# Design review: a nanobody against an archaeal helix-turn-helix domain

The target was a helix-turn-helix type 11 domain-containing protein from Archaea; the sequence used may be one domain of it. Proteins with this fold commonly bind DNA. Every structure and every effect on binding described here was computed by a structure prediction model, not measured.

Target sequence: MKYLSGLEIKKRILKALKEEKEISLRRLETKLNIGYNSIKRHCQELEFFRIVNIIKHNKNARNGRPYTSIELTNYGKDLAKNS

The site combined greasy and charged surface. Phe48 and Phe49 of the target sat at its center, with Leu46, Ile51 and Leu79 adding hydrophobic area. Around them lay the charged residues Lys10, Arg41, Glu45 and Arg50.

The binder was a nanobody, numbered sequentially along its chain rather than by an antibody scheme.

Starting binder sequence: QVQLQESGGGLVQAGGSLRLSCAASGNPYSIEIIGWYRQAPGKEREFVAAIKRSGSTLYADSVKGRFTISRDNAKNTVYLQMNSLKPEDTAVYYCASGYIAYWGQGTQVTVSS

A model of the two together, with the target as the first chain:
């Protein structure tokens, strides 16, 4: 399994958001094969830099549990277009 | 356009302190968020700390409690106060604007045991 730098992990998160307008942290964990706490930390950094919004959902339609997702901000969309 | 100039690096003994400065110029939007990153030989560049014009901060876990980021909005200068320095803090330190949109040239910090 490959070992990724923090900047590379963020790059892959942004790539996933170009493909899917909104994606849960659990789905990112599976898609990128990177642990949940690491995904969460990188998403918080991206939010601090105003690249993503972190969205907390009270209920998942499938199982009734809360979950967290992310989406690109308008600034994040512009940044992703130019990368 | 953004210009970033780091200063304050040097050689220091373990347990010592250094204060890095990043002088920034550019439109207020482009320099709203300034961050510090570092790169040790043979390693990838890693996040250290960032600060918004509002004063909000974010720190990497490895430096929490030892490093303090601050800014003087009148001078457009961001500071990184590094205390309790360890040999593993040895790196070239870079400031960056926004999400790594512009980088400075870097300043060397070397911590000897």
């Amino acid at each position: 399994m490959k070992y990724l730098s923090g900047l590379e992990i963020k790059k892959r998160i942004l790539k996933a958001l170009k493909e899917e307008k909104e994606i849960s942290l659990r789905r990112l964990e599976t898609k990128l094969n990177i642990g949940y706490n690491s995904i969460k930390r990188h998403c918080q950094e991206l939010e601090f830099f105003r690249i993503v919004n972190i969205i907390k959902h009270n209920k998942n339609a499938r199982n009734g549990r809360p979950y967290t997702s992310i989406e690109l901000t308008n600034y994040g969309k512009d940044l992703a277009k130019n990368s | 356009q953004v210009q970033l100039q780091e200063s304050g690096g040097g050689l220091v003994q373990a347990g010592g302190s250094l204060r890095l400065s990043c002088a920034a110029s550019g439109n207020p939007y482009s320099i709203e968020i300034i961050g510090w990153y570092r790169q040790a030989p043979g390693k990838e560049r890693e996040f250290v700390a960032a600060i918004k014009r509002s004063g909000s901060t974010l720190y990497a876990d490895s430096v929490k409690g030892r490093f303090t980021i601050s800014r003087d909005n009148a001078k457009n200068t961001v500071y990184l106060q590094m205390n309790s320095l360890k040999p593993e803090d040895t790196a070239v330190y870079y400031c960056a604007s926004g999400y790594i949109a512009y980088w400075g040239q870097g300043t060397q910090v070397t911590v000897s045991s």

In the starting model, the binder's Tyr99, in CDR3, covered the target's Lys10, Leu46, Phe49, Ile51 and Leu79. From CDR2, binder residues Ala50, Lys52 and Leu58 met Phe48 and its neighbors. From CDR1, the binder's Ile33 lay against the target's Phe49 and Arg50, while its Glu32 formed a salt bridge with Arg50. Each mutant below was built on the best design so far.

## 1. Alanine 50 to arginine

The mutation was alanine 50 to arginine, in CDR2. With it introduced, we saw much looser predicted binding. The binder's Ala50 had rested against the target's Phe48 and Phe49; with Arg50 in the binder, the model gave no pose it could trust. A long, charged side chain probably suited this aromatic surface poorly. The starting design stayed the best so far.

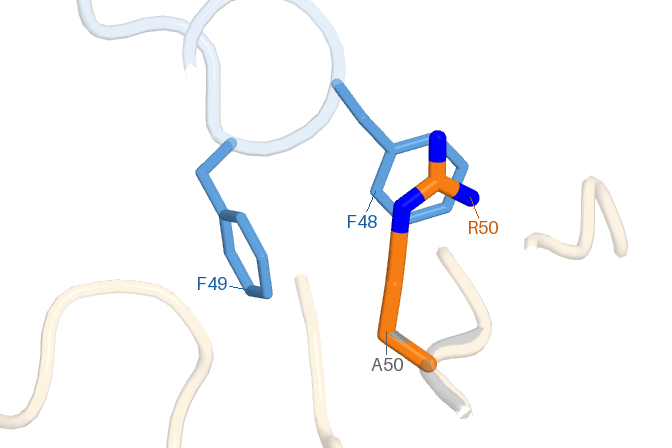
Close-up of alanine 50 to arginine, laid onto the earlier design's pose, with the old side chain in gray, the new one in orange and the target's Phe48 and Phe49 in blue. In every panel, a dashed line is a polar contact in that particular model; a bond that most other predictions lack is treated as absent in the text.

## 2. Lysine 52 to tyrosine and tyrosine 99 to valine

This mutant paired lysine 52 to tyrosine, in CDR2, with tyrosine 99 to valine, in CDR3. In terms of binding the target, the pair presumably made the binder far inferior to the best design so far. Lys52 had hydrogen-bonded to the backbone of the target's Phe48, and Tyr99 had covered a broad patch from Lys10 to Leu79. Neither replacement had a reliable modelled pose. Valine offered less surface than tyrosine, which may have contributed, but the two effects could not be separated. The mutant was dropped.

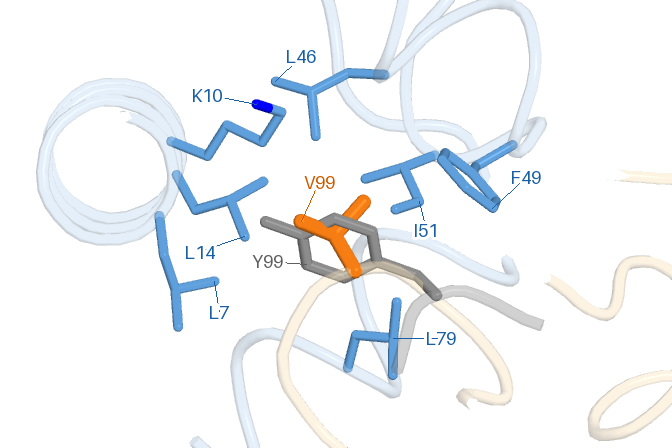
Close-up of tyrosine 99 to valine, with the target's Leu7, Lys10, Leu14, Leu46, Phe49, Ile51 and Leu79.

## 3. Tyrosine 99 to leucine

Here tyrosine 99 in CDR3 became leucine. In this variant, the predicted bond with the target was weaker than in the best design so far. Leu99 still met the target's Lys10, Leu46 and Ile51, but contact with Phe49 and Leu79 was gone. Elsewhere, the binder's Lys52 lost its hydrogen bond to the backbone of Phe48. Leucine is greasy but not aromatic, and smaller than tyrosine, so it probably filled this patch less well. The best design so far was unchanged.

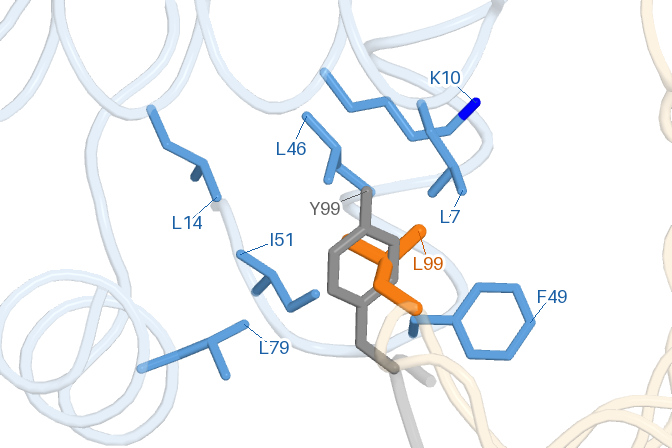
Close-up of tyrosine 99 to leucine, with the target's Leu7, Lys10, Leu14, Leu46, Phe49, Ile51 and Leu79.

## 4. Isoleucine 33 to glutamate

The mutation was isoleucine 33 to glutamate, in CDR1. The variant, modelled in complex with the target, was seemingly a stronger binder. Glu33 kept the contacts with the target's Phe49 and Arg50 and added a salt bridge with Arg50. The neighboring Glu32 gave up its own salt bridge but stayed against Arg50, and the backbone of the binder's Tyr29 gained a hydrogen bond to the same residue. A negative charge facing a positive one plausibly helped. This mutant became the best design so far.

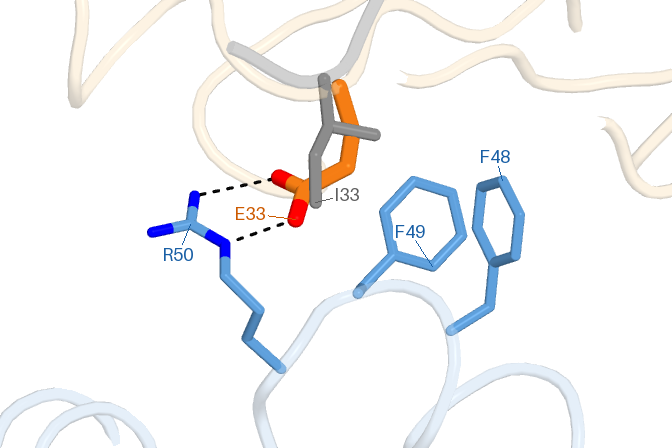
Close-up of isoleucine 33 to glutamate, with the target's Phe48, Phe49 and Arg50.

## 5. Leucine 58 to valine

Leucine 58, in CDR2, was changed to valine. Predicted binding of the target deteriorated after this mutation. Leu58 had touched the target's Glu45 and Phe48; Val58 reached only Phe48. The binder's Ile100 also lost its contact with the target's Leu7. Valine's shorter side chain probably explained the lost reach to Glu45. Leu58 was kept.

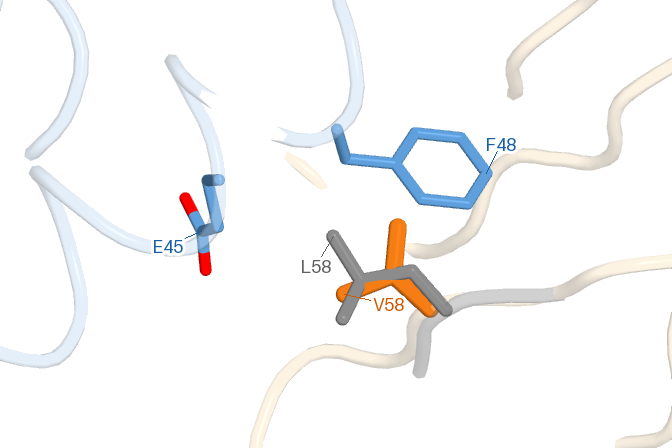
Close-up of leucine 58 to valine, with the target's Glu45 and Phe48.

## 6. Leucine 58 to tyrosine

The same CDR2 position was next changed from leucine 58 to tyrosine. Carrying this mutation, the binder was probably weaker than the best design so far. Tyr58 kept the contacts with the target's Glu45 and Phe48 and added Gln44, so the contact pattern does not explain the loss. More contact was evidently not enough for a better prediction. Leu58 stayed.

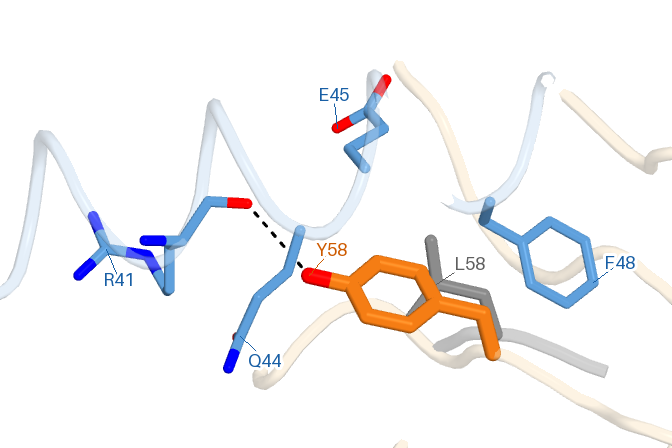
Close-up of leucine 58 to tyrosine, with the target's Arg41, Gln44, Glu45 and Phe48.

## 7. Glutamate 33 to leucine

In CDR1, glutamate 33 became leucine. With this introduced, we saw much looser predicted binding. Glu33 had held a salt bridge with the target's Arg50 and lain against Phe49; Leu33 left the model without a dependable pose. Leucine cannot pair with Arg50's charge, which may be part of the reason. Glu33 was retained.

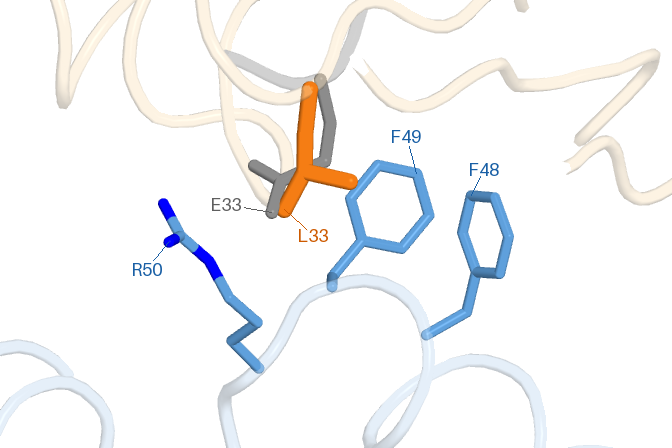
Close-up of glutamate 33 to leucine, with the target's Phe48, Phe49 and Arg50.

## 8. Leucine 58 to arginine

This mutant changed leucine 58 in CDR2 to arginine. In terms of binding the target, the mutation presumably made the binder far inferior to the best design so far. Leu58's contacts with the target's Glu45 and Phe48 were replaced by no credible placement at all. Although Glu45 offered a negative charge nearby, arginine was probably a poor substitute for a greasy side chain beside Phe48. The mutant was set aside.

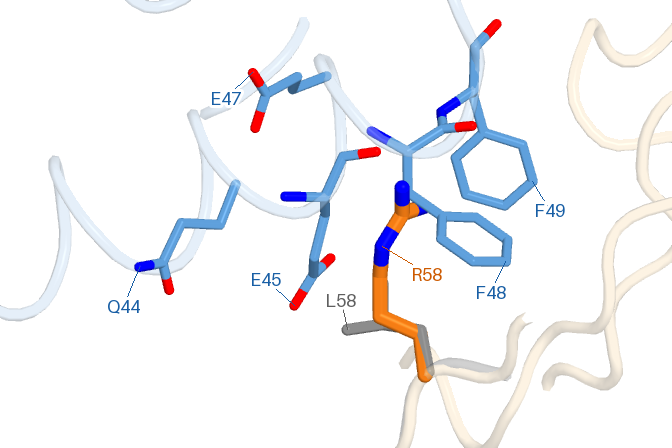
Close-up of leucine 58 to arginine, laid onto the earlier design's pose, with the target's Gln44, Glu45, Glu47, Phe48 and Phe49.

## 9. Alanine 101 to threonine

The mutation was alanine 101 to threonine, in CDR3. In this variant, the predicted bond with the target was stronger than in the best design so far. Ala101 had made no steady contact, and Thr101 only grazed the target's Leu79. Meanwhile, the binder's Phe47 lost contact with Glu45, and its Ile100 with Leu7. These changes do not account for the gain. Thr101 was carried forward in the new best design so far.

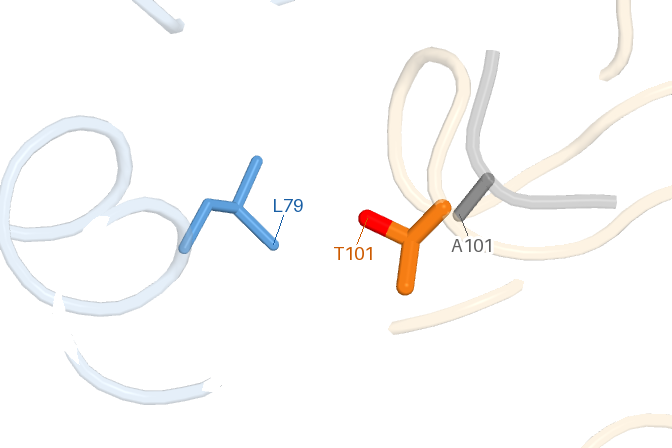
Close-up of alanine 101 to threonine, with the target's Leu79.

## 10. Glutamate 33 to glutamine

Glutamate 33 in CDR1 was changed to glutamine. Modelled in complex with the target, the variant was seemingly a much weaker binder. Gln33 still met the target's Phe49 but lost both contact and salt bridge with Arg50. The binder's Glu32 took over that salt bridge, yet Tyr29's backbone hydrogen bond to Arg50 and Glu44's hydrogen bond to Ser5 disappeared. Glutamine is polar but uncharged, so it could not replace Glu33's charge pairing. Glu33 remained.

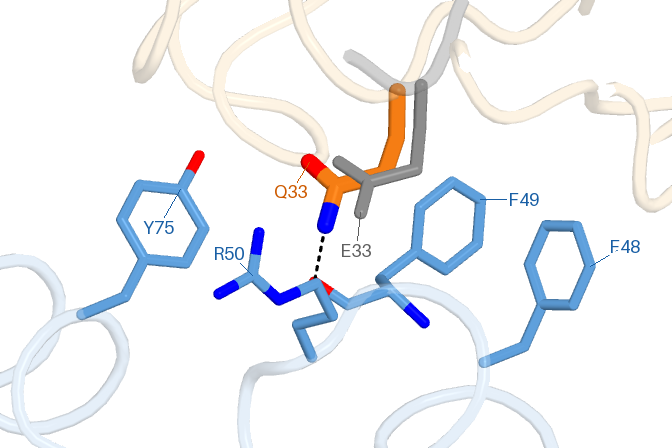
Close-up of glutamate 33 to glutamine, with the target's Phe48, Phe49, Arg50 and Tyr75.

## 11. Lysine 52 to arginine

In CDR2, lysine 52 became arginine. Predicted binding of the target deteriorated after this mutation. Arg52 preserved both the hydrogen bond to the backbone of the target's Phe48 and the contact with its side chain, and the binder's Tyr29 gained contact with Arg50. The contacts therefore offer no clear reason for the loss. Lys52 was kept.

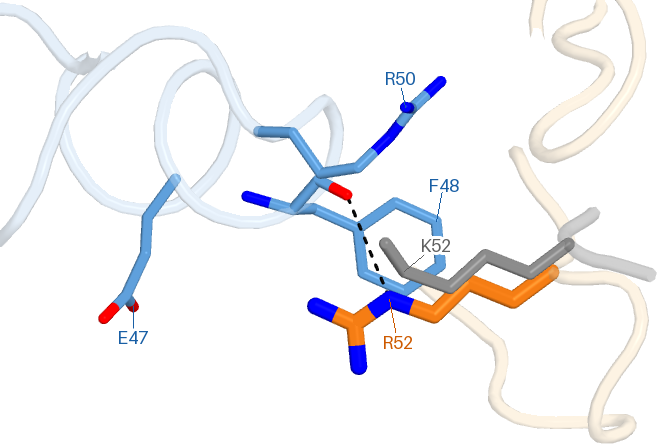
Close-up of lysine 52 to arginine, with the target's Glu47, Phe48 and Arg50.

## 12. Glutamate 33 to isoleucine

This mutant changed glutamate 33 to isoleucine, the starting residue, now alongside Thr101. Carrying it, the binder was probably weaker than the best design so far. Ile33 touched the target's Phe48, Phe49 and Arg50, and the binder's Glu32 regained its salt bridge with Arg50. However, Tyr29 lost its backbone hydrogen bond to Arg50 and its contact with Tyr75. Losing one of two negative charges near Arg50 may have mattered. Glu33 was retained.

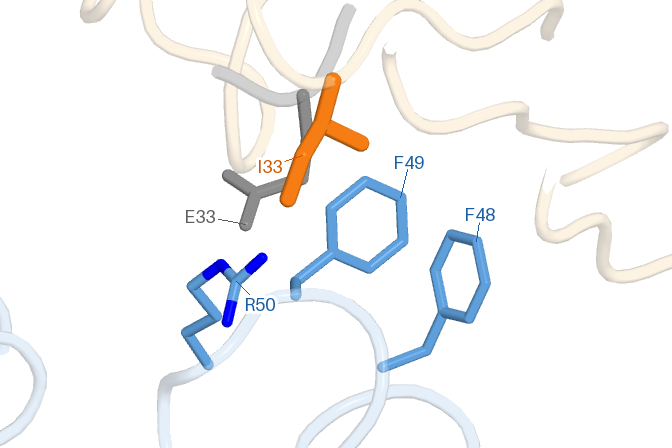
Close-up of glutamate 33 to isoleucine, with the target's Phe48, Phe49 and Arg50.

## 13. Leucine 58 to valine and glycine 98 to arginine

Two mutations came together: leucine 58 to valine, in CDR2, and glycine 98 to arginine, in CDR3. With both introduced, we saw much looser predicted binding. Leu58 had met the target's Glu45 and Phe48, while Gly98 had only brushed Tyr75 and Leu79. Neither new side chain was placed with confidence. Val58 had already looked unfavorable alone, in an earlier background; the bulky, charged Arg98 may have added to the problem, but was not isolated. The pair was rejected.

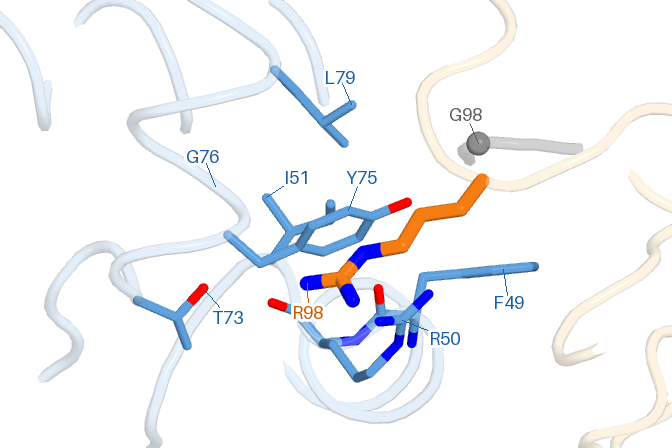
Close-up of glycine 98 to arginine, laid onto the earlier design's pose, with the target's Phe49, Arg50, Ile51, Thr73, Tyr75, Gly76 and Leu79.

## 14. Glutamate 33 to tryptophan and tyrosine 99 to histidine

This mutant combined glutamate 33 to tryptophan, in CDR1, with tyrosine 99 to histidine, in CDR3. In terms of binding the target, the pair presumably made the binder far inferior to the best design so far. Glu33's salt bridge with the target's Arg50 and Tyr99's contacts with Leu46, Phe49 and Ile51 gave way to an unreliable modelled interface. Tryptophan lacks glutamate's charge, a possible factor, though neither mutation was tested alone. Both original residues stayed.

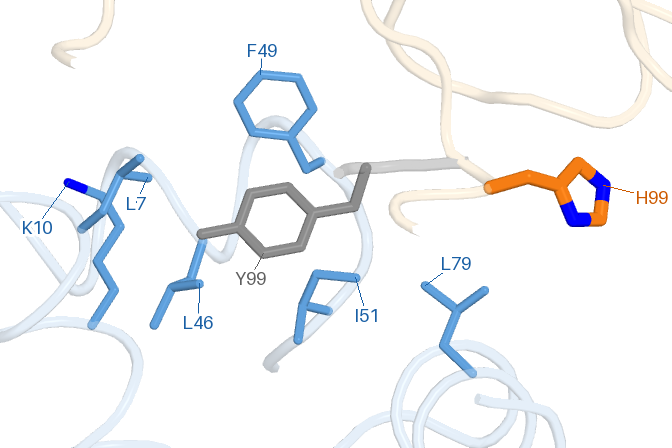
Close-up of tyrosine 99 to histidine, laid onto the earlier design's pose, with the target's Leu7, Lys10, Leu46, Phe49, Ile51 and Leu79.

## 15. Glutamate 33 to isoleucine and glycine 98 to asparagine

Here glutamate 33 to isoleucine, in CDR1, was joined by glycine 98 to asparagine, in CDR3. In this variant, the predicted bond with the target was stronger than in the best design so far. Ile33 lay against the target's Phe49 and Arg50, and the binder's Glu32 again held the salt bridge with Arg50. Asn98 made a hydrogen bond and closer contact with Tyr75, where Gly98 had only brushed past. Since isoleucine 33 alone had looked worse in this same background, Asn98's polar side chain probably mattered, alone or through the pairing. Both mutations were carried forward.

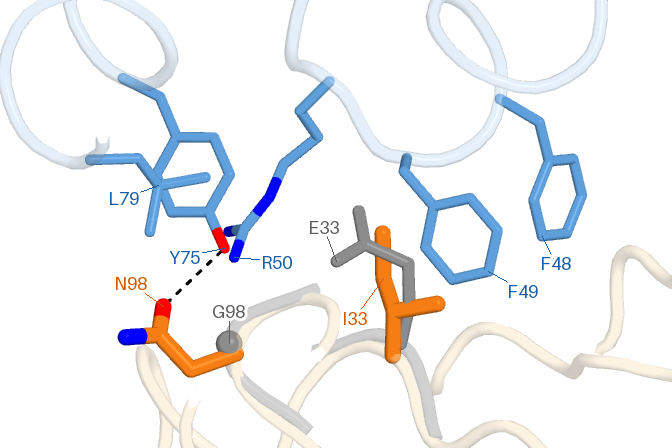
Close-up of glutamate 33 to isoleucine with glycine 98 to asparagine, with the target's Phe48, Phe49, Arg50, Tyr75 and Leu79.

## 16. Leucine 58 to isoleucine and tyrosine 99 to lysine

The pair was leucine 58 to isoleucine, in CDR2, and tyrosine 99 to lysine, in CDR3. Modelled in complex with the target, the variant was seemingly a much weaker binder. Leu58 had contacted the target's Glu45 and Phe48, and Tyr99 its Phe49, Ile51 and Leu79; no trustworthy arrangement replaced them. Lysine's charge was probably ill suited to Tyr99's largely hydrophobic surroundings, but the pair does not assign blame. The best design so far stood.

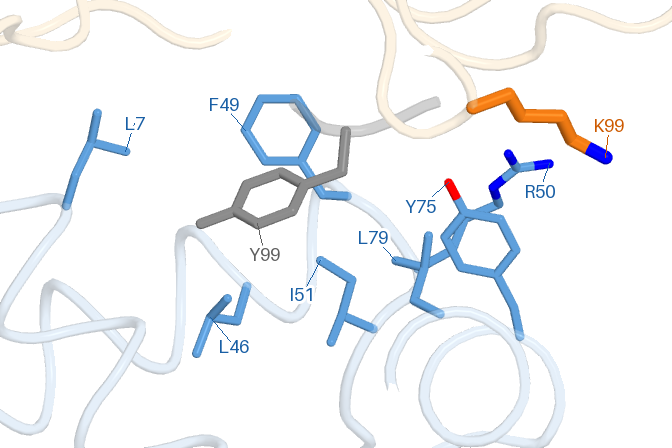
Close-up of tyrosine 99 to lysine, laid onto the earlier design's pose, with the target's Leu7, Leu46, Phe49, Arg50, Ile51, Tyr75 and Leu79.

## The resulting design

The best design overall was the mutant from trial 15. It differed from the start by only Asn98 and Thr101, because position 33 had returned to isoleucine. It was predicted to bind far better than the starting design, with a confidently modelled interface.

Final binder sequence: QVQLQESGGGLVQAGGSLRLSCAASGNPYSIEIIGWYRQAPGKEREFVAAIKRSGSTLYADSVKGRFTISRDNAKNTVYLQMNSLKPEDTAVYYCASNYITYWGQGTQVTVSS

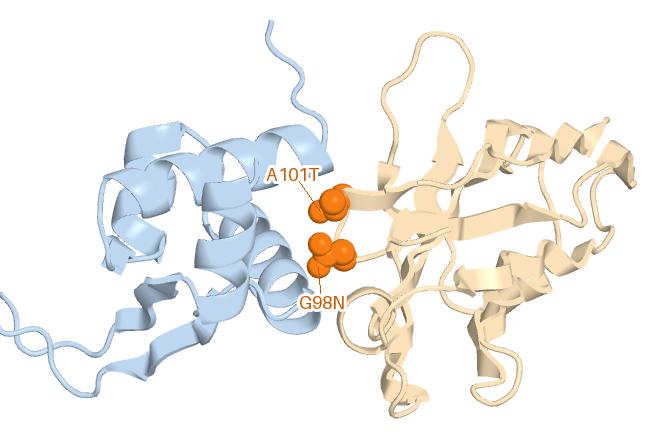
The whole final complex, with the target in pale blue, the binder in pale orange and the side chains that differ from the start as orange spheres.

## What this target wants from a binder

The predictions favored an aromatic anchor at binder position 99, where tyrosine covered the target's Phe49, Ile51 and Leu79. Leucine was worse there alone; valine, histidine and lysine appeared only in failed pairs. Position 58 favored leucine beside Glu45 and Phe48. Valine, tyrosine and arginine each looked worse, arginine most severely, while isoleucine was tested only in a failed pair.

At position 50, small alanine suited Phe48 and Phe49, and arginine was strongly disfavored. Lysine 52 was best left alone: even arginine, with similar contacts, lost ground.

The target's Arg50 favored a negative partner, but position 33 depended on context. Glutamate first improved on isoleucine, yet isoleucine returned successfully with Asn98 while Glu32 supplied the salt bridge. Leucine and glutamine were poor alone, and tryptophan failed in a pair. At position 98, polar asparagine looked promising through Tyr75, though it was never tested alone; arginine failed alongside Val58. Threonine 101 was favored for reasons the contacts leave open.

For further work, the predictions favor keeping the greasy and aromatic core, matching Arg50's charge, and avoiding long positive side chains against the phenylalanines.